Target, a type II toxin-antitoxin system mRNA interferase toxin of the bacterial RelE/StbE family (possibly a single domain): MWSVDYSAEALRTLARMDRAVAKRLRGKILALARNPLVPNNNVKKLAGIEGYRLRVGDWRIIYTLRHEVLTVVVVRVGHRREIYQ

Starting nanobody, numbered sequentially along its chain: QVQLVESGGGLVQPGGSLRLSCVASGFIFELAINFYVGWFRQAPGKEREGLSRIKLDGDPTTSYSDSVKGRFTISRDNAKNTVYLQMNSLKPEDTAVYYCARGRSGSLGTLNVSYWGQGTQVTVSS

Co-folded model of the target and the binder:
Amino acid sequence: MWSVDYSAEALRTLARMDRAVAKRLRGKILALARNPLVPNNNVKKLAGIEGYRLRVGDWRIIYTLRHEVLTVVVVRVGHRREIYQ
Amino acid sequence: QVQLVESGGGLVQPGGSLRLSCVASGFIFELAINFYVGWFRQAPGKEREGLSRIKLDGDPTTSYSDSVKGRFTISRDNAKNTVYLQMNSLKPEDTAVYYCARGRSGSLGTLNVSYWGQGTQVTVSS
Repeated sequence: MWSVDYSAEALRTLARMDRAVAKRLRGKILALARNPLVPNNNVKKLAGIEGYRLRVGDWRIIYTLRHEVLTVVVVRVGHRREIYQ
Repeated sequence: QVQLVESGGGLVQPGGSLRLSCVASGFIFELAINFYVGWFRQAPGKEREGLSRIKLDGDPTTSYSDSVKGRFTISRDNAKNTVYLQMNSLKPEDTAVYYCARGRSGSLGTLNVSYWGQGTQVTVSS
């Protein structure tokens, strides 16, 4: 079971969104953290930068892995139209 | 930008009680999966020792060192992003600076501690 930490930006986004959506996204992040290295059709490695994208419906969760401390760092959470940036 | 701020220290007579608080900022307890906040103390000339810890997410799993078990109680209030240490039956030997700390380990050791508070003084004396 990996730990999960969040950027300040990700925390602000989760605090502002609809509570039901935030709860669903947190549940998927928890599931990812159980073993973030297993193959997962909703995960892609990002091109040209460090990190990964987890897809949850219309939402995208950008995260990195700190292998030395077994920690998933959620960097950004956004709607699929906004996350391109 | 994670910060932990302790309060509630002071002077108390032997047999007395104090309640310490640790207010966290820069993270949210229920979102910080698989982290612990613990209480540690350091008396002059001694190494810092772990007293108690509590898991921040899910069911609150707790542990205590033998030196404080039965006298001290750790608890949390996730709505206030705060961890408490209720200290009862205080002894002169409990005199120390008390620190709040966040780490990834359920153990009372310091190895996996990533953040420390500044500490609050507790003095147990007649």

All structures and effects on binding described here were predicted computationally, not measured in a laboratory.

## Candidate 1

L31V shortened a CDR1 leucine that lay against target Y6, L14 and R26 and hydrogen-bonded to Y6 through its backbone. Under this substitution, predicted affinity went down, and the starting design remained the current lead. The complex could not be modelled reliably, but valine may be too short to fill this site.

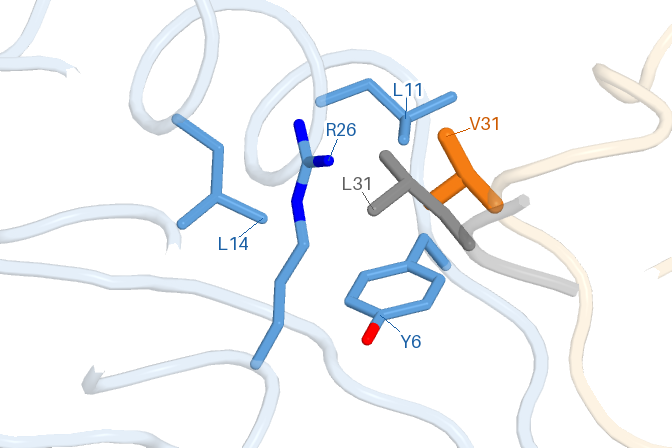
L31V beside target Y6, L11, L14 and R26, with the old side chain gray, the new one orange and target residues blue. Dashes in these pictures mark polar contacts in a single prediction; a bond that most other predictions lack is treated as absent in the text.

## Candidate 2

L31M, I33W and R104W were combined. Binder L31 touched target Y6, L14 and R26, I33 touched target V4 and L30, and R104 in CDR3 engaged target V69. With these substitutions, computed affinity fell. No dependable binding mode emerged. The tryptophans may have crowded the interface, although no single change could be blamed.

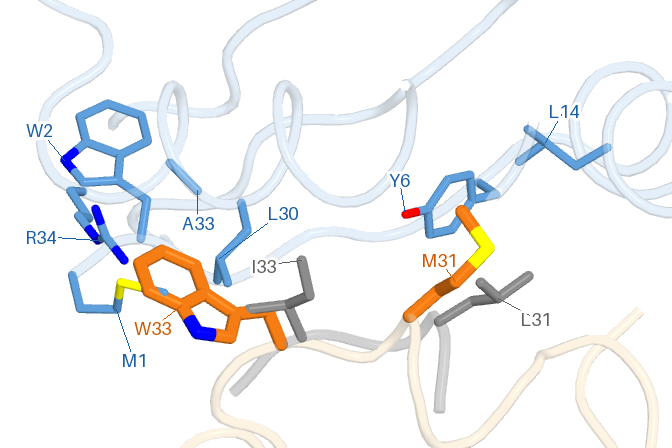
I33W and L31M overlaid on the earlier pose, near target W2, Y6, L14 and L30.

## Candidate 3

G26V replaced a CDR1 glycine that grazed target L11, and R102S replaced a CDR3 arginine salt-bridged to target D5. Swapped into the current lead, the pair impaired predicted binding. The binder's placement became uncertain. Losing the charge pair was a plausible cause, though valine might also have strained CDR1.

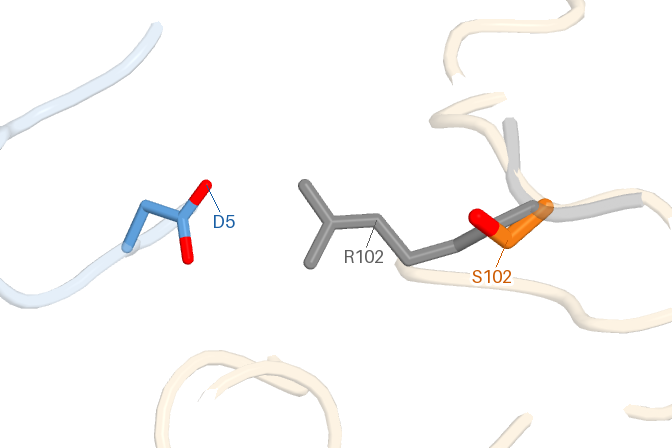
R102S overlaid on the earlier pose, beside target D5.

## Candidate 4

N34M and R104T altered two hydrogen-bonding residues: N34 in CDR1 bonded to target S3 and the M1 backbone, and R104 to the target V69 backbone. Under these substitutions, modelled affinity declined. No trustworthy complex was obtained, so the loss of side-chain hydrogen bonds remained only a possible explanation.

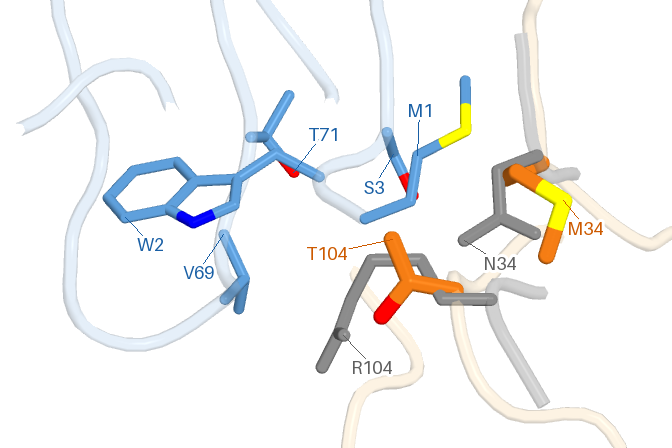
N34M and R104T with target M1, S3, V69 and T71.

## Candidate 5

L31F put an aromatic ring where leucine had contacted target Y6, L14 and R26. With L31F, predicted affinity rose, and this candidate became the current lead.

F31 kept the leucine's contacts and also reached target A22. Nearby, binder E30 gained a salt bridge to target R19, the A32 backbone hydrogen-bonded to target R26, and F35 met target V4. The larger ring probably filled the space between the target's strand and helices more fully, helping the rest of CDR1 to settle.

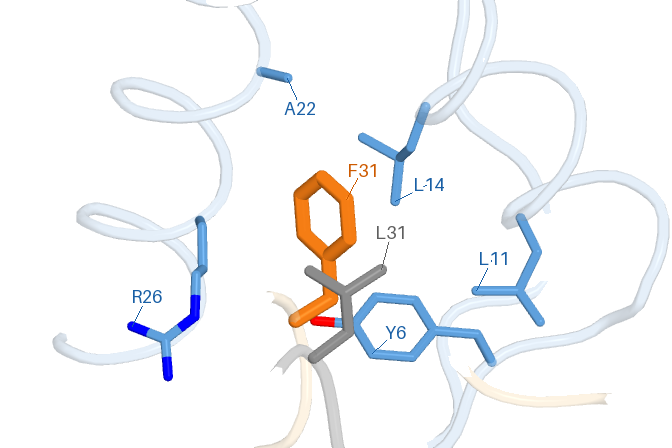
L31F among target Y6, L11, L14, A22 and R26.

## Candidate 6

N34Y replaced the asparagine that touched and hydrogen-bonded to target M1 and S3. Introduced into the current lead, it weakened computed binding. Y34 still touched both residues and kept its backbone bond to S3, but the bond to the M1 backbone disappeared. Binder R104 also traded its packing against target V69 for a hydrogen bond to S3. The short amide apparently suited the target's N-terminus better than a bulky ring.

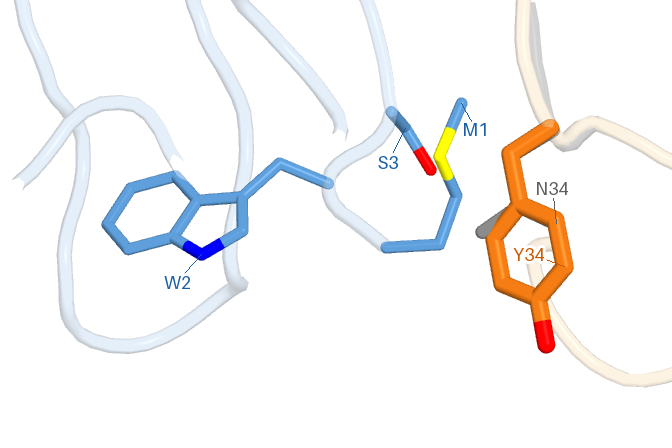
N34Y beside target M1, W2 and S3.

## Candidate 7

I33V, G103M and R104N were introduced together. Binder I33 paired backbones with target V4 and contacted I29 and L30, G103 had no consistent partner, and R104 lay against target S3 and V69. Under this combination, predicted affinity dropped sharply. The binder could not be placed with confidence. A shorter side chain at 33 or reduced CDR3 flexibility may have contributed.

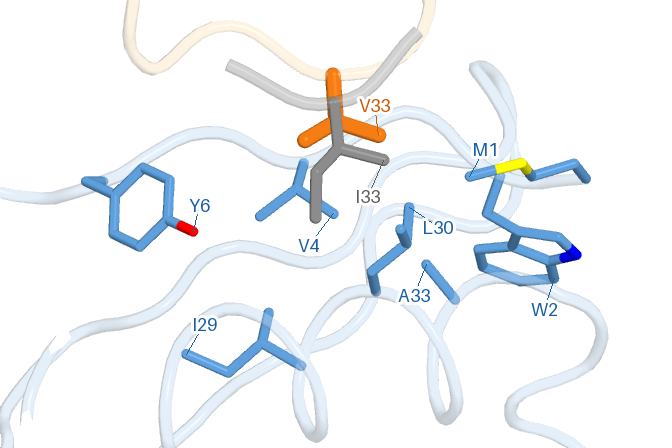
I33V near target V4, Y6, I29 and L30.

## Candidate 8

R102E reversed the charge of the arginine paired with target D5. With this substitution alone, expected affinity fell steeply. Although no reliable structure resulted, the likely reason was electrostatic: glutamate would remove the salt bridge and face the aspartate with another negative charge.

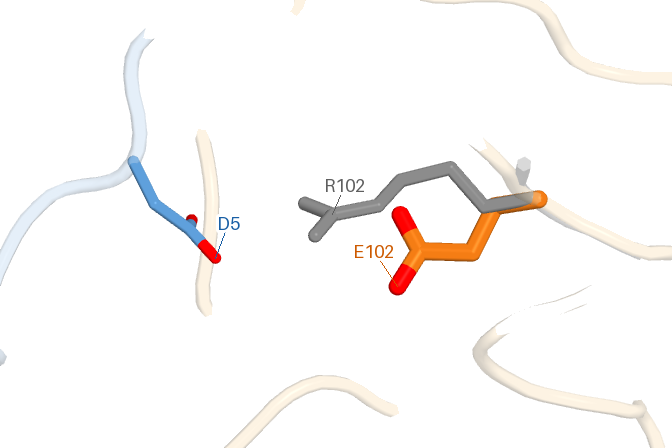
R102E overlaid on the earlier pose, next to target D5.

## Candidate 9

A32D and I33M changed neighbors whose backbones bonded to target R26 and V4, respectively; I33 also nestled against target I29 and L30. Swapped into the current lead, they severely impaired modelled binding. The interface was left unresolved. An added charge or a more flexible side chain might have disturbed this closely fitted stretch of CDR1.

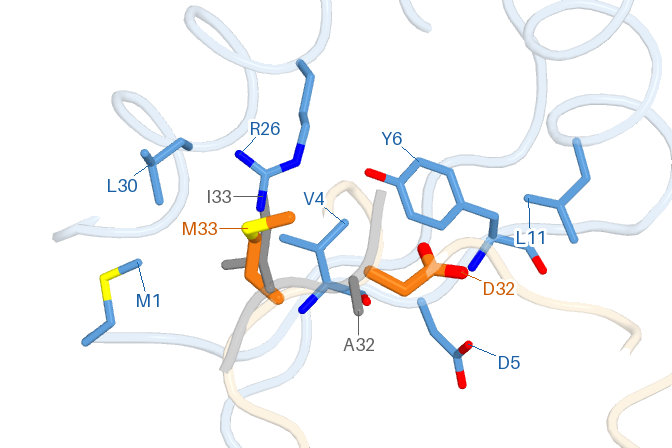
I33M and A32D overlaid on the earlier pose, near target V4, Y6, R26 and L30.

## Candidate 10

G26W, R102Y and R104M replaced a glycine that skimmed target L11, the arginine paired with target D5, and the arginine contacting target S3 and V69. Under these substitutions, predicted affinity went down.

W26 reached target A15, and binder F27 met target L11 and A15. However, Y102 found no stable partner, M104 touched V69 without a hydrogen bond, and binder I28 and N34 lost contact with target L11 and M1, respectively. The added nonpolar contacts seemingly did not repay these losses.

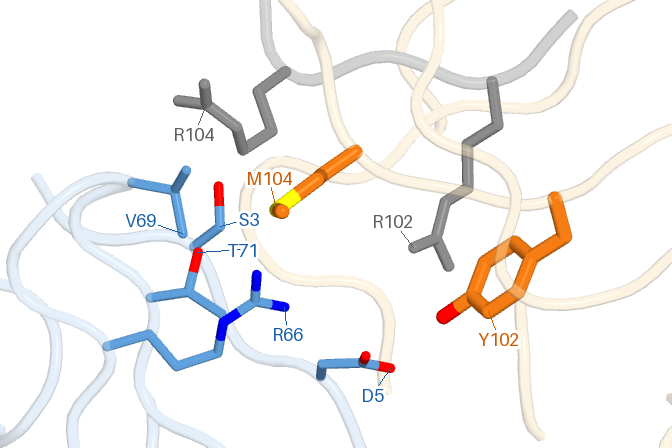
R104M and R102Y with target S3, D5, R66, V69 and T71.

## Candidate 11

F31Q, N34I and R104W spanned both contacting loops. F31 had sat among target Y6, L14, A22 and R26, N34 beside target M1 and S3, and R104 against target S3 and V69. With all three changed, computed affinity fell substantially. No credible arrangement emerged. A polar group in a largely hydrophobic site, together with forfeited hydrogen bonds, could account for this.

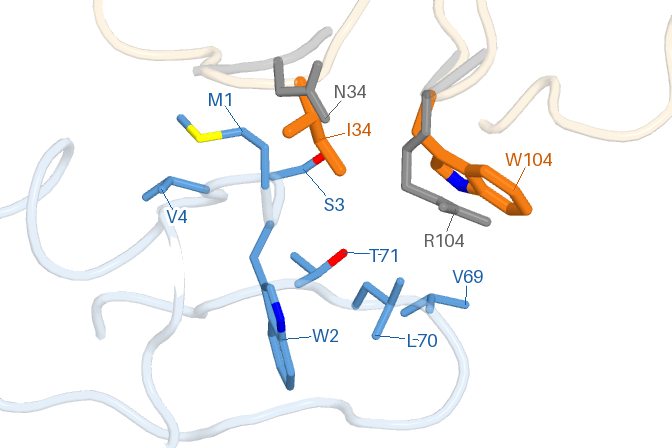
R104W and N34I overlaid on the earlier pose, near target M1, S3, V69 and T71.

## Candidate 12

F31M replaced the ring touching target Y6, L14, A22 and R26, while R104N shortened the residue at target S3 and V69. Swapped into the current lead, the pair boosted predicted binding and was carried forward.

M31 contacted target Y6, L11 and R26 but lacked the backbone bond to Y6. N104 kept the bond to the V69 backbone and added one to target T71. Binder E30 and A32 lost their bonds to target R26, and E30 its salt bridge to R19. The T71 bond may have helped, but the contacts did not clearly explain the gain, and neither substitution was tested alone.

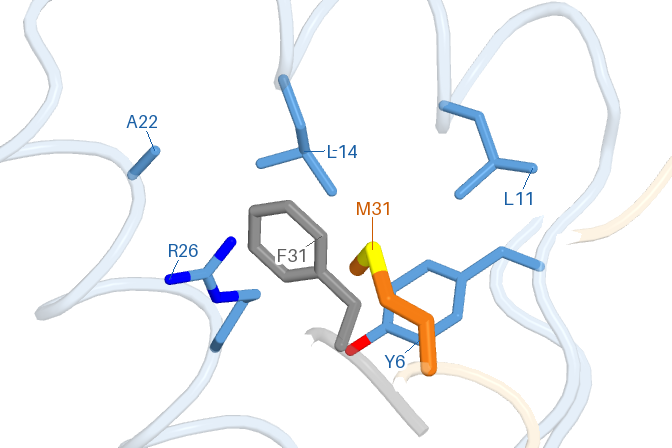
F31M among target Y6, L11, L14, A22 and R26.

## Candidate 13

M31F and N104R reversed the preceding substitutions, and S114D was added in CDR3. M31 had touched target Y6, L11 and R26, N104 had bonded to target V69 and T71, and S114 had only brushed target R66. Under this combination, modelled affinity went up, making it the current lead.

F31 regained target L14, A22 and the backbone bond to Y6, and the interactions of binder E30 and A32 returned. R104 lay against target S3 and V69 and bonded to T71, although it approached the positive R66. D114 sat near the similarly negative target D5. Only S114D distinguished this sequence from candidate 5, which implied that it helped, though its own contacts did not show why. It might have acted indirectly by positioning the CDR3 arginines.

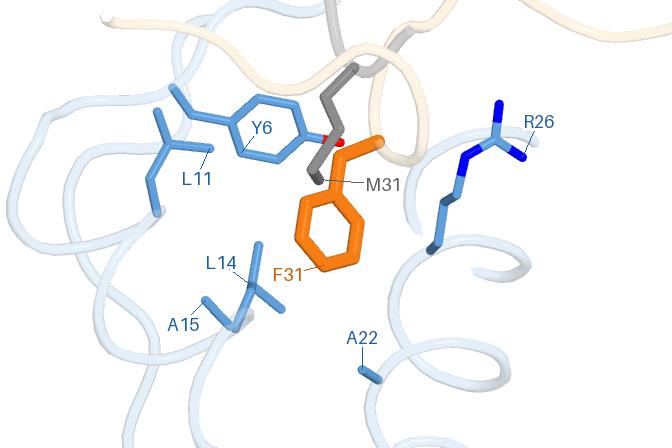
M31F among target Y6, L11, L14, A15, A22 and R26.

## Candidate 14

R102F exchanged the arginine salt-bridged to target D5 for an uncharged ring. With R102F, predicted affinity fell sharply. F102 made no lasting contact, binder F35 shifted from target D5 to V4, and R104 lost its bond to target T71 along with its proximity to R66. Removing the salt bridge thus appeared costly even without a charge reversal.

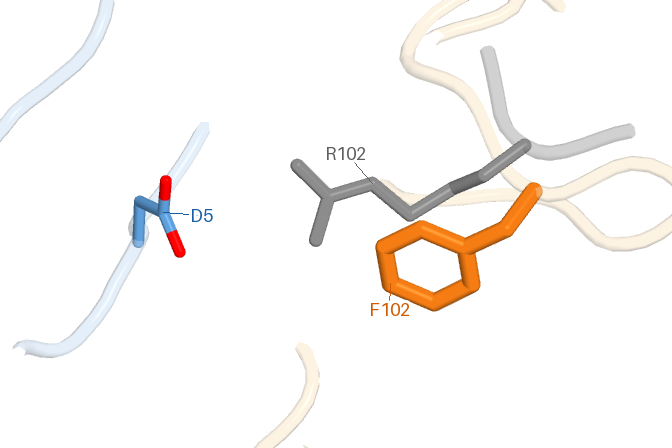
R102F beside target D5.

## Candidate 15

A32I, D57L and R104Q were combined. The A32 backbone had bonded to target R26, D57 in CDR2 had marginally contacted the same residue, and R104 had engaged target S3, V69 and T71. Placed in the current lead, the set greatly weakened expected binding. The modelled geometry was unreliable. Crowding at binder position 32 was one possible cause, inseparable from the other changes.

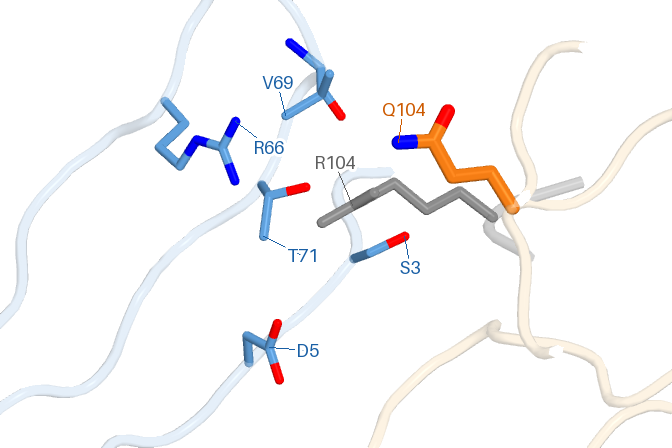
R104Q overlaid on the earlier pose, near target S3, R66, V69 and T71.

## Candidate 16

E30F, I33R and R104K replaced the glutamate paired with target R19, the isoleucine against target V4, R26, I29 and L30, and the arginine at target S3, V69 and T71. Under these substitutions, computed affinity dropped steeply. No convincing complex was produced. Removing a salt bridge while pushing a charge into a hydrophobic patch was a likely explanation.

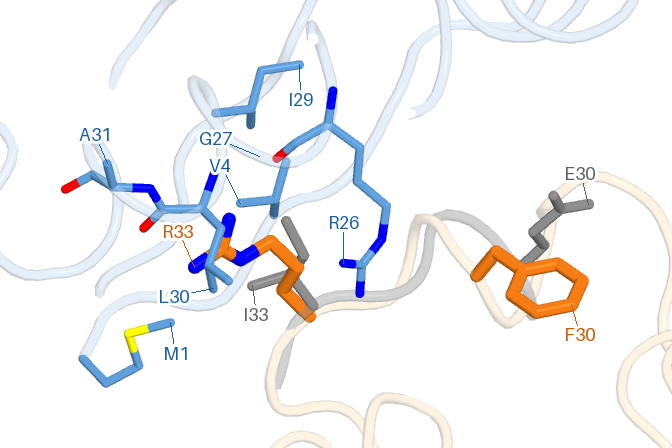
I33R and E30F overlaid on the earlier pose, near target V4, R26, I29 and L30.

## Candidate 17

F31I, A32L and R102K altered the ring against target Y6, L14 and A22, the alanine backbone-bonded to target R26, and the partner of target D5. With these substitutions, predicted affinity fell far below that of the current lead. The new contacts could not be established. Because hydrophobic character and charge were preserved, side-chain shape probably mattered at one or more of these positions.

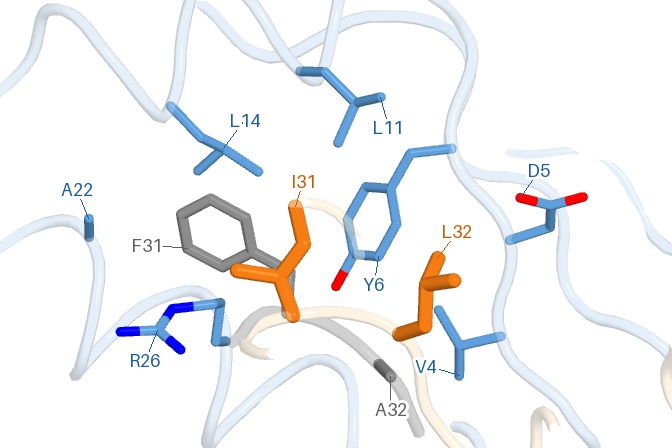
F31I and A32L with target Y6, L14, A22 and R26.

## Final design and interface preferences

Candidate 13 ranked best overall. It differed from the start by L31F and S114D and was predicted to bind far better, although its interface was modelled with only moderate confidence.

Final sequence: QVQLVESGGGLVQPGGSLRLSCVASGFIFEFAINFYVGWFRQAPGKEREGLSRIKLDGDPTTSYSDSVKGRFTISRDNAKNTVYLQMNSLKPEDTAVYYCARGRSGSLGTLNVDYWGQGTQVTVSS

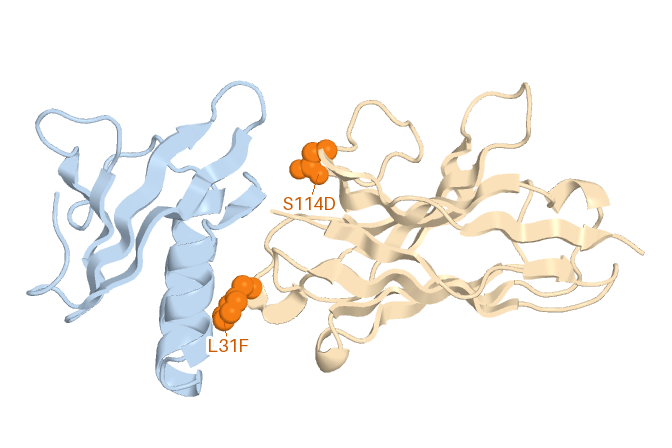
The final complex, with the target pale blue, the binder pale orange, and the L31F and S114D side chains as orange spheres.

The predictions favored an interface carried by CDR1 and supported by CDR3. Binder position 31 called for a large hydrophobic side chain against target Y6, L14 and A22: phenylalanine outranked leucine, which outranked valine, while methionine also served alongside N104. Isoleucine at 33 covered target V4, I29 and L30 and paired with the V4 backbone, and asparagine at 34 bonded to target M1 and S3. Glutamate at 30 faced target R19, and a small alanine at 32 bonded through its backbone to target R26. Positions 30, 32 and 33 were varied only in combinations, so their preferences were less certain.

In CDR3, the clearest preference was for arginine at 102, opposite target D5. Position 104 accommodated arginine or asparagine, hydrogen-bond donors able to reach target V69 or T71, and aspartate at 114 was favored for unclear reasons. The predictions argued against acidic or aromatic residues at 102, valine at 31 and tyrosine at 34, and more tentatively against added bulk or charge at 32 and 33.